Interviewer: The target is a DUF433 domain-containing protein from the Terrabacteria group: MLDTNPPRSTQYPHIVLTPEDVPIIEGTTMKVIEVVLAQRSYGWTAEEIQINHRYLSMSQIYAALAYYWDNRQALDKDIERREDVIQKQEQVTGESAFAARLRSQGLLK

The binder is a nanobody, starting as: QVQLQESGGGLVQPGGSLRLSCAASGFEFSYAEMNWVRQAPGEGREWVSSIKGSGDRTYYADSVKGRFTIARDNVKNTLYLLMDSLKSDDTAVYYCAREGPPYSSDDPGFFSWGQGTQVTVSS

A model of the two together, with the target as the first chain:
């Protein structure tokens, strides 16, 4: 459901706040915490994050990461909740994401 | 660039032990899920074990449960596989691996692999 209020600026280039105070990359729906989660789930570099999100510039990705490091106290609670949901789903399957992907590619056992 | 270098393989008798290491660089190792995969001569790849970036969750193939332990040192950026009670069926080249991003919606993505280290279990 889209909010009609315009996003609010921050002191960071490319980073704005939704009316719900969610930091996003301006002009996109990409949340700062989603950039961080890609890094924290896979250990991807900023360049690898861009491969997965080709519409983002490197400046936008680095701005999101910089915003995160300056605002960790507020953002870590939300990141931890999202990570917990993912981990609970993996516990139900009993298989790592890596193993599941190898299996889906027919790489057997 | 991403680099993974395995070491610690060798020739060992049945029932013996080995510790494999994988030195990693070029990515955020402490966040990355890391994996061991093995390939015996003339066979396809077999997933062996995985460990989450924090080390808080580990996963093992049924064929190695209770005998192998995966571990990591996030200060040294090193992944380990402690192998106990080795059998001839464990003979293989062992690779450490991580998942890279997909290049398109139709691609499964890619994996970064090391060069592998040979483990040979024979009497």
């Amino acid at each position: 459901m889209l909010d009609t209020n315009p996003p609010r600026s921050t002191q960071y280039p490319h980073i704005v706040l939704t009316p719900e105070d969610v930091p996003i990359i301006e002009g996109t729906t990409m949340k700062v915490i989603e950039v961080v989660l890609a890094q924290r789930s896979y250990g991807w570099t900023a360049e690898e994050i861009q491969i997965n999100h080709r519409y983002l510039s490197m400046s936008q990705i680095y701005a999101a990461l910089a915003y995160y490091w300056d605002n960790r106290q507020a953002l870590d609670k939300d990141i931890e909740r999202r990570e917990d949901v993912i981990q609970k789903q993996e516990q139900v399957t009993g298989e790592s994401a890596f193993a599941a992907r190898l299996r889906s590619q027919g790489l057997l056992k | 660039q991403v680099q993974l270098q395995e070491s610690g393989g060798g020739l060992v008798q049945p029932g013996g032990s080995l510790r494999l290491s994988c030195a990693a660089s070029g990515f955020e190792f402490s966040y990355a899920e890391m994996n061991w995969v093995r390939q015996a001569p003339g066979e396809g790849r077999e997933w062996v074990s995985s460990i989450k970036g924090s080390g808080d969750r580990t996963y093992y193939a049924d064929s190695v449960k209770g005998r192998f332990t995966i571990a990591r040192d996030n200060v040294k950026n090193t992944l380990y596989l402690l192998m106990d009670s080795l059998k001839s069926d464990d003979t293989a080249v062992y690779y450490c691996a991580r998942e890279g991003p997909p290049y398109s919606s139709d691609d499964p993505g890619f994996f970064s692999w090391g060069q592998g280290t040979q483990v040979t279990v024979s009497s």

Where do they meet?

Designer: Along target helices and loops, around Q39 to E48 and E90 to K109. The nanobody's three CDR loops and part of its framework make contact, with N35, V37, W47, A97 and F111 surrounding target F98. Numbering is sequential along each chain, and residues are the nanobody's unless I assign them to the target. All structures and effects on binding here are computed, not measured.

Interviewer: What does S50->Y do?

Designer: S50, in CDR2, hydrogen-bonds to target S96. The mutant underperforms in silico and has no reliable pose. A ring may be too bulky here.

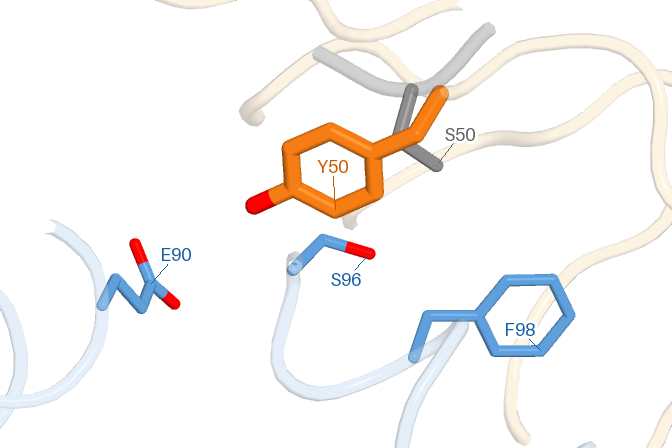
S50->Y near target E90, S96 and F98, with the old side chain gray, the new one orange and target residues blue. Each close-up shows one of several predicted models, with close polar atoms joined by dashes; the text follows the consensus of the predictions, so the two can differ.

Interviewer: And S50->Q, facing the same target S96?

Designer: That is also expected to hurt, and the complex is uncertain. Glutamine can hydrogen-bond, but probably reaches too far to replace serine.

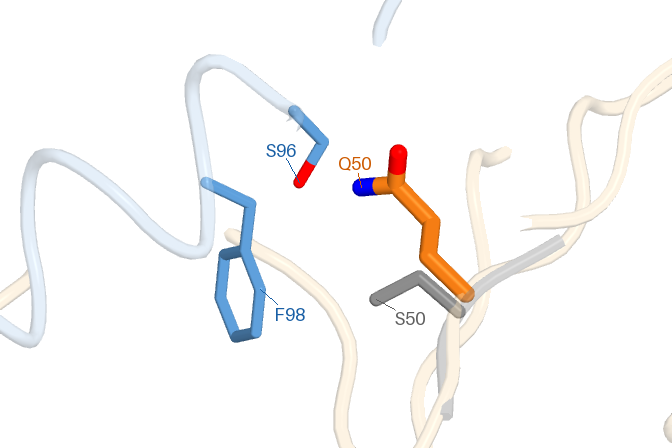
S50->Q beside target S96 and F98.

Interviewer: What about E28->A + Y31->K + K52->R + Y103->V?

Designer: In CDR1, E28 touches target G43 and Y31 lies against target Q39 and R40. K52 pairs with target E90, and Y103 has a backbone hydrogen bond with target R54. This mutant is less likely to bind, by the model. Without a dependable pose, I can't assign blame.

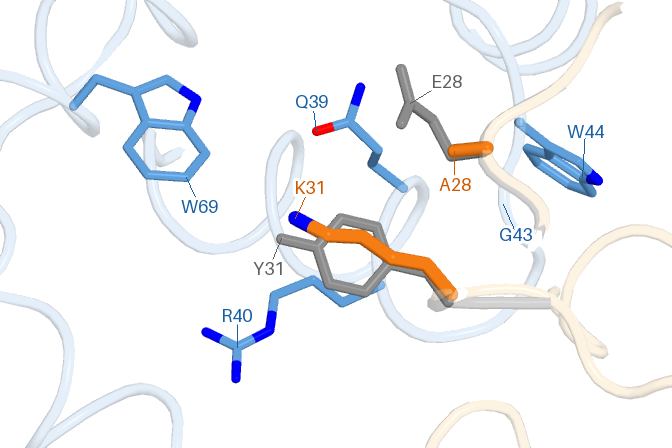
Y31->K and E28->A laid onto the earlier pose, near target Q39, R40 and G43.

Interviewer: Does D56->W change anything?

Designer: D56, in CDR2, has no stable target contact, yet the mutation is predicted to be harmful. No clear pose emerges, and the contacts don't explain why.

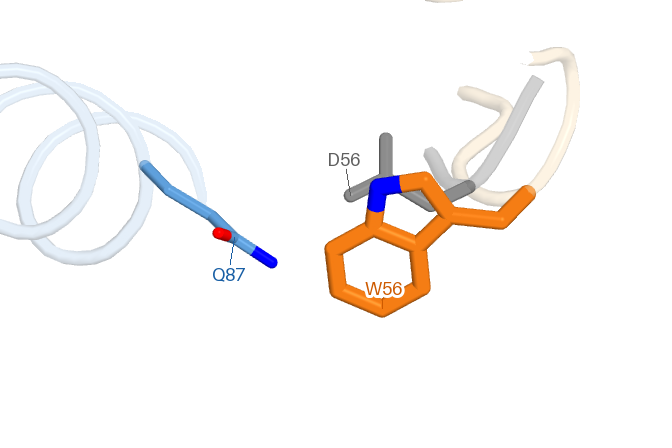
D56->W near target Q87.

Interviewer: How about P101->Q in CDR3?

Designer: P101 rests against target W44, E48 and I51. Glutamine underperforms in silico, leaving the placement uncertain. Proline may supply both a nonpolar surface and a useful bend.

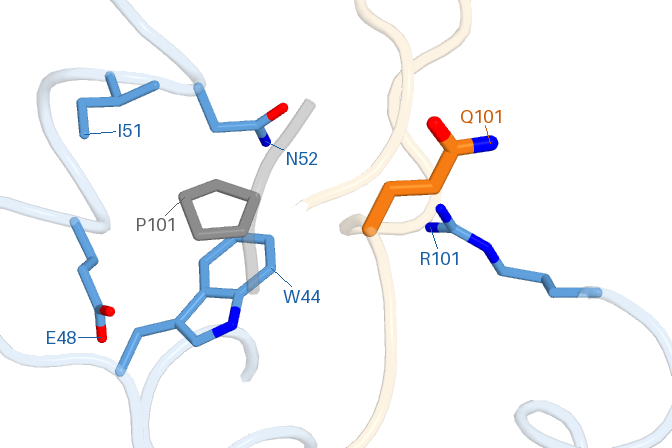
P101->Q laid onto the earlier pose, near target W44, E48 and I51.

Interviewer: What does Y31->K do alone?

Designer: It removes the ring lying against target Q39 and R40, and is predicted to be harmless, with no gain, so it isn't kept. Lysine only grazes target R40, and the pose shifts. The E28 backbone bond to target G43 and the R98 salt bridge to target E48 disappear, while S104 reaches target T29 and P101 meets target Y42, perhaps compensating.

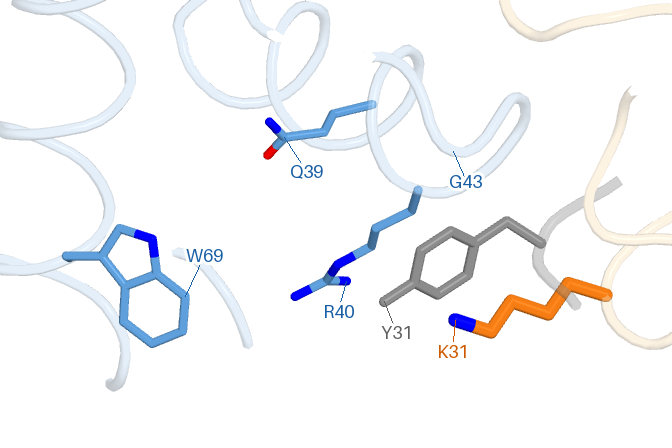
Y31->K beside target Q39, R40 and G43.

Interviewer: And E33->F?

Designer: E33, in CDR1, hydrogen-bonds to target S96. The change is expected to hurt, and yields no trustworthy pose. Phenylalanine's side chain cannot make that bond and may crowd the site.

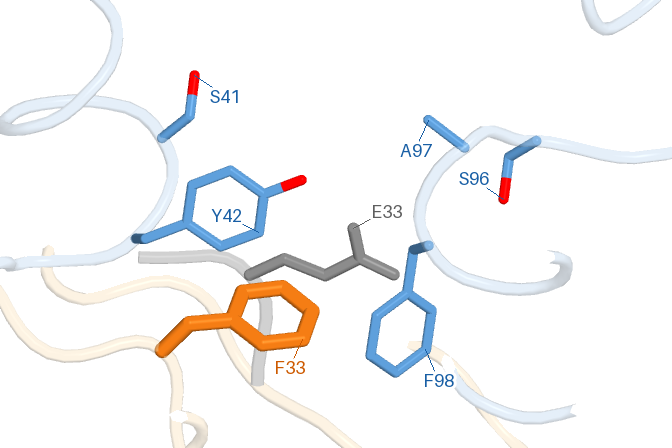
E33->F near target S41, Y42, S96 and F98.

Interviewer: What happens with E28->I?

Designer: E28 touches target G43 and bonds to it backbone to backbone. The modelled interface improves greatly, and this becomes the parent sequence. Isoleucine keeps both interactions and adds packing against target Q39, so a branched, nonpolar side chain seems to suit this spot. Elsewhere, P101 trades target E48 and I51 for target Y42, Y103 meets target H53, and E33 loses its bond to target S96.

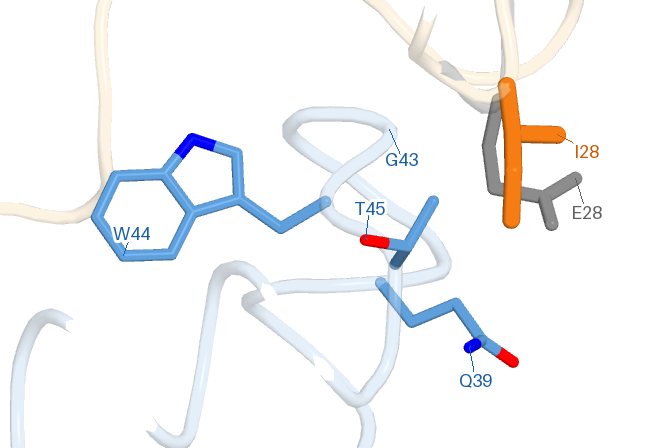
E28->I beside target Q39, G43 and W44.

Interviewer: From that parent sequence, what about S50->G + R57->N + D107->W + F110->I?

Designer: S50 bonds to target S96, R57 bonds to and leans on target Q87, D107 has no steady partner, and F110 grazes target R101. The mutant underperforms in silico. N57 keeps the hydrogen bond without the packing, and the others make no lasting contact. The losses at 50 and 57 may matter, but neither is isolated.

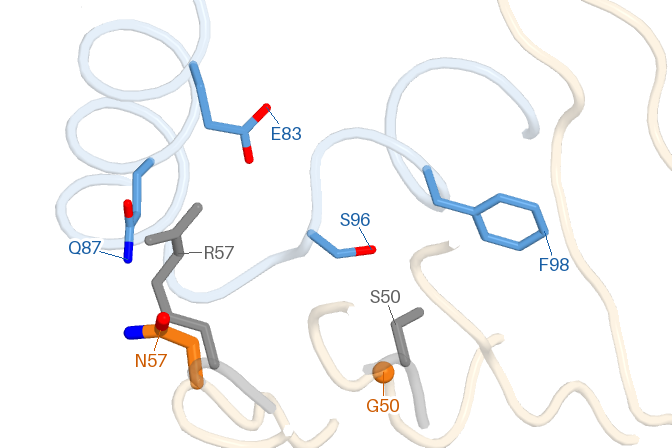
R57->N and S50->G with target Q87, S96 and F98.

Interviewer: And Y31->W + A32->Y + R57->N + Y103->L?

Designer: Y31 covers target Q39 and R40, A32 skims target S41 to G43, R57 holds target Q87, and Y103 lies against target M30 and H53. By the model, binding becomes far less likely, with no settled pose. Enlarging neighboring CDR1 residues could overcrowd that loop.

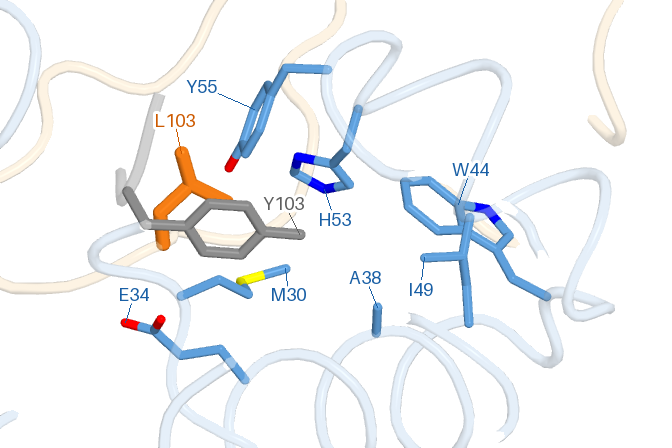
Y103->L near target M30, W44 and H53.

Interviewer: How does Y31->M + A32->W + E33->I + R98->F fare?

Designer: Y31 and A32 face that same stretch, E33 sits near the like-charged target E90, and R98 forms a salt bridge with target E48. The set is predicted to be very harmful, and the nanobody cannot be placed confidently. Bulk at 32 is again a suspect, as is the lost charge at 98.

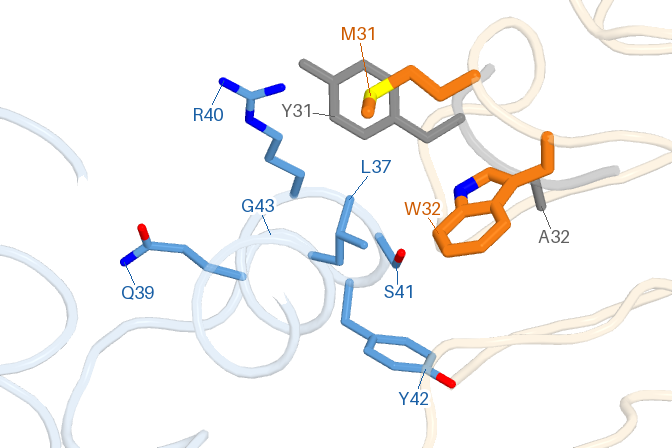
Y31->M and A32->W beside target Q39 through G43.

Interviewer: What about K52->L?

Designer: K52, in CDR2, makes a salt bridge with target E90. The modelled interface deteriorates. Leucine merely brushes target Q87, and although E33 regains its bond to target S96, that apparently cannot replace the charge pair.

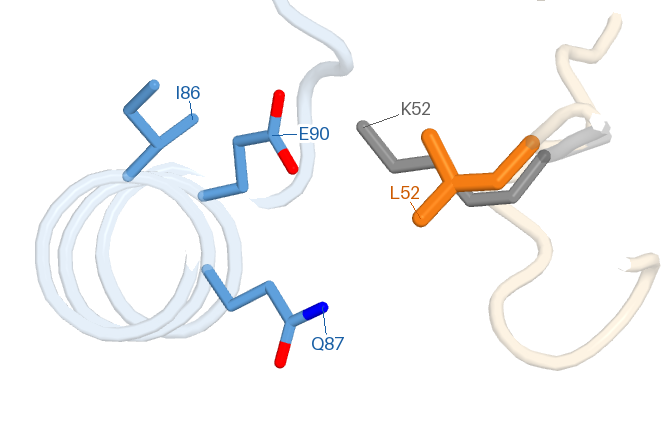
K52->L near target I86, Q87 and E90.

Interviewer: And G109->I?

Designer: G109, in CDR3, has no steady partner. Predicted binding is about the same, so glycine stays. Isoleucine reaches target R101 and Q105, but F111 loses target Q105, which suggests an even trade.

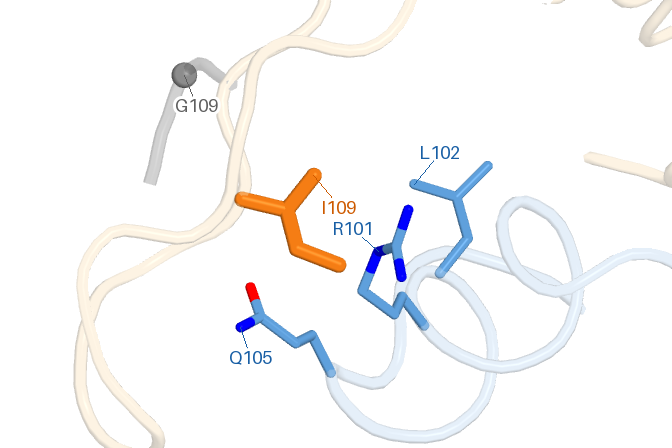
G109->I near target R101 and Q105, with the old binder laid onto the new pose.

Interviewer: What does F27->H do?

Designer: F27, in CDR1, lightly touches target G43, T45 and E48. Histidine is expected to hurt. It makes no stable contact, and P101 loses target Y42, though E33 bonds to target S96 again. Phenylalanine may help support the loop's shape.

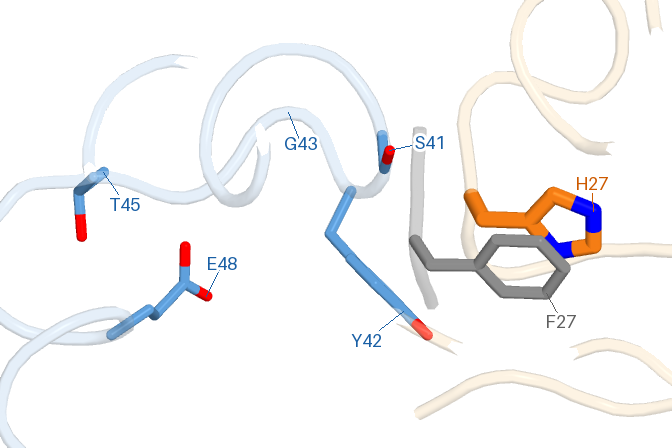
F27->H near target G43, T45 and E48.

Interviewer: How about Y31->F + Y103->V + F110->K + F111->V?

Designer: Y31 meets target Q39 and R40, Y103 meets target M30 and H53, and F110 grazes target R101. F111 nestles among target F98, R101, L102, Q105 and L107. The modelled interface deteriorates sharply. F31 preserves its packing, V103 skims target N52, K110 has no steady contact, and V111 retains only target F98. Shrinking F111 is the likeliest cause, though it isn't tested alone.

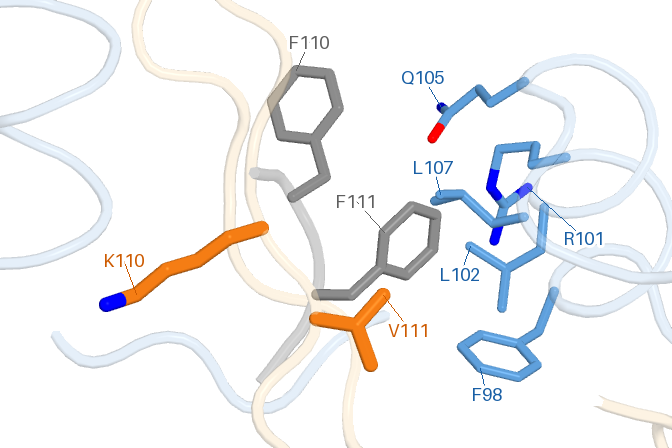
F111->V and F110->K with target F98, R101, L102, Q105 and L107.

Interviewer: And S54->N + E99->G + Y103->V + P108->G?

Designer: S54 has no stable contact. E99 touches target Y42, F98 and R101, forming a salt bridge with the last. Y103 rests on target M30 and H53, and P108 brushes target Q105. This mutant outperforms the parent sequence in silico and replaces it. The new residues hardly touch the target, but A32 now packs against target Y42, R98 against target W44, and E33 bonds backbone to backbone with target S41. A trimmer, more flexible CDR3 may let its neighbors settle closer, though no single mutation can take the credit.

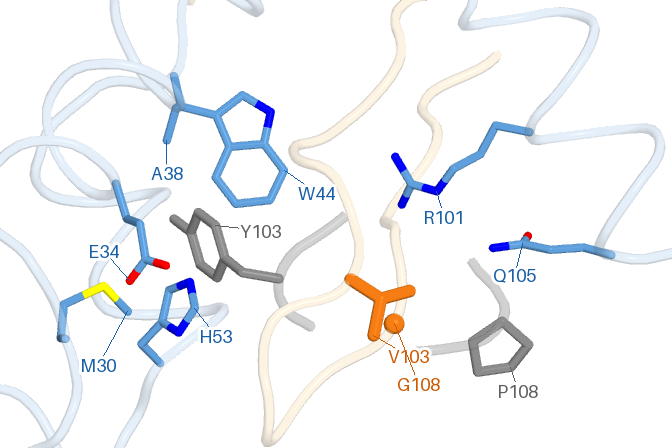
Y103->V and P108->G with target M30, H53, R101 and Q105.

Interviewer: What does G109->I do in this background?

Designer: Here G109 skims target R101 and Q105, and the mutation is predicted to be harmful. Isoleucine only grazes target N52 and Q105. E33 and Y59 gain contacts, but I28 loses its hold on target Q39 and G43. A previously neutral change seems now to disturb CDR1 from a distance.

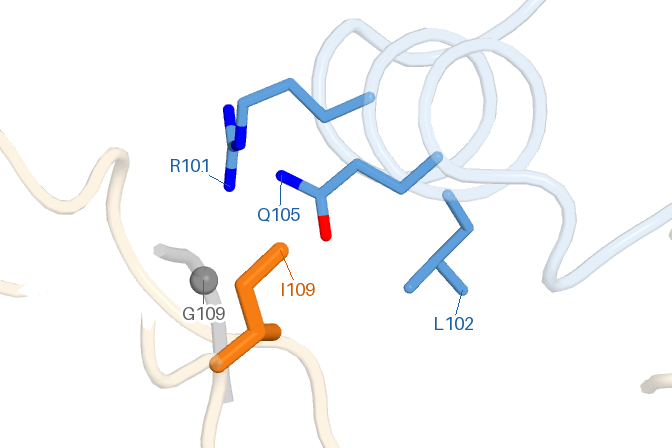
G109->I beside target R101, L102 and Q105.

Interviewer: And P101->L?

Designer: P101 now lies against target A38, Y42 and W44, with a backbone hydrogen bond to target R101. Leucine underperforms in silico. It packs instead against target I86, A97, F98 and R101, with a backbone bond to target Y42. CDR1 rearranges, gaining some contacts but losing those of I28 with target Q39, A32 with target Y42 and E33 with target S41. As with glutamine, the loop may miss proline's constraint.

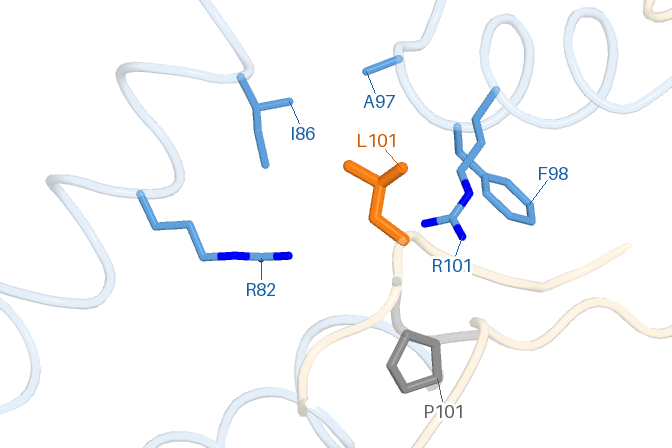
P101->L near target I86, A97, F98 and R101, with the old binder laid onto the new pose.

Interviewer: What about I28->T + K52->R + R98->L + D106->I?

Designer: I28 holds target Q39 and G43, K52 pairs with target E90, R98 engages target W44 and E48, and D106 has no steady partner. The mutant is far less likely to bind, by the model. The pose shifts: T28 and L98 contact target Y42, R52 scarcely reaches target E90, I106 stays unengaged, and Y31 leaves target Q39 and R40. Losing the salt bridges along with the I28 packing plausibly unseats the nanobody.

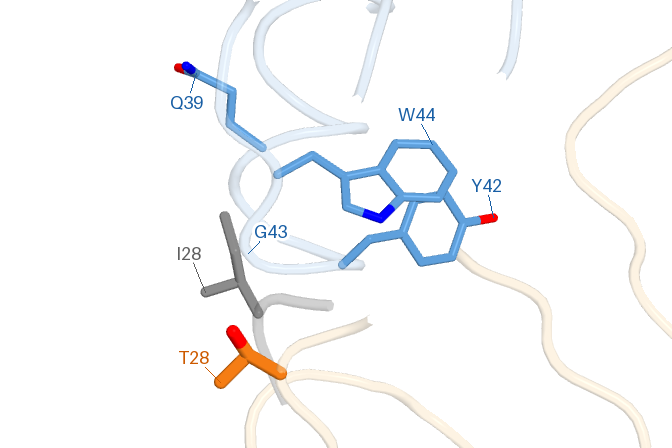
I28->T near target Q39, Y42, G43 and W44.

Interviewer: Which design ranks highest overall?

Designer: The one carrying E28->I + S54->N + E99->G + Y103->V + P108->G, which far outperforms the start in silico and has a confidently predicted interface: QVQLQESGGGLVQPGGSLRLSCAASGFIFSYAEMNWVRQAPGEGREWVSSIKGNGDRTYYADSVKGRFTIARDNVKNTLYLLMDSLKSDDTAVYYCARGGPPVSSDDGGFFSWGQGTQVTVSS

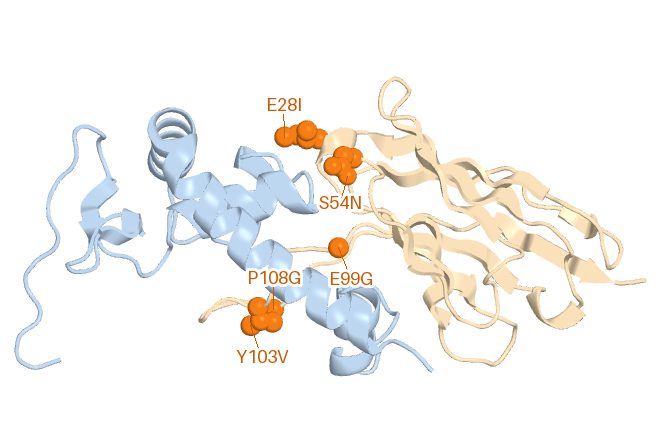
The final complex, with the target pale blue, the binder pale orange and side chains that differ from the start as orange spheres.

Interviewer: So what does this target want from a binder?

Designer: The predictions favor a largely hydrophobic cradle for target F98, including V37, W47 and a large aromatic at 111. Along target Q39 to W44, they favor isoleucine at 28, proline at 101 and probably a small residue at 32, with phenylalanine retained at 27. Position 31 is more forgiving. Among polar contacts, they favor serine at 50 for target S96, lysine at 52 for target E90 and, less certainly, arginine at 98 for target E48.

The predictions argue against longer side chains at 50, phenylalanine at 33, tryptophan at 56 and removing the charge at 52. They favor a trimmed CDR3 as a package, with glycine left at 109, so long as CDR1 keeps its modelled hold around target G43.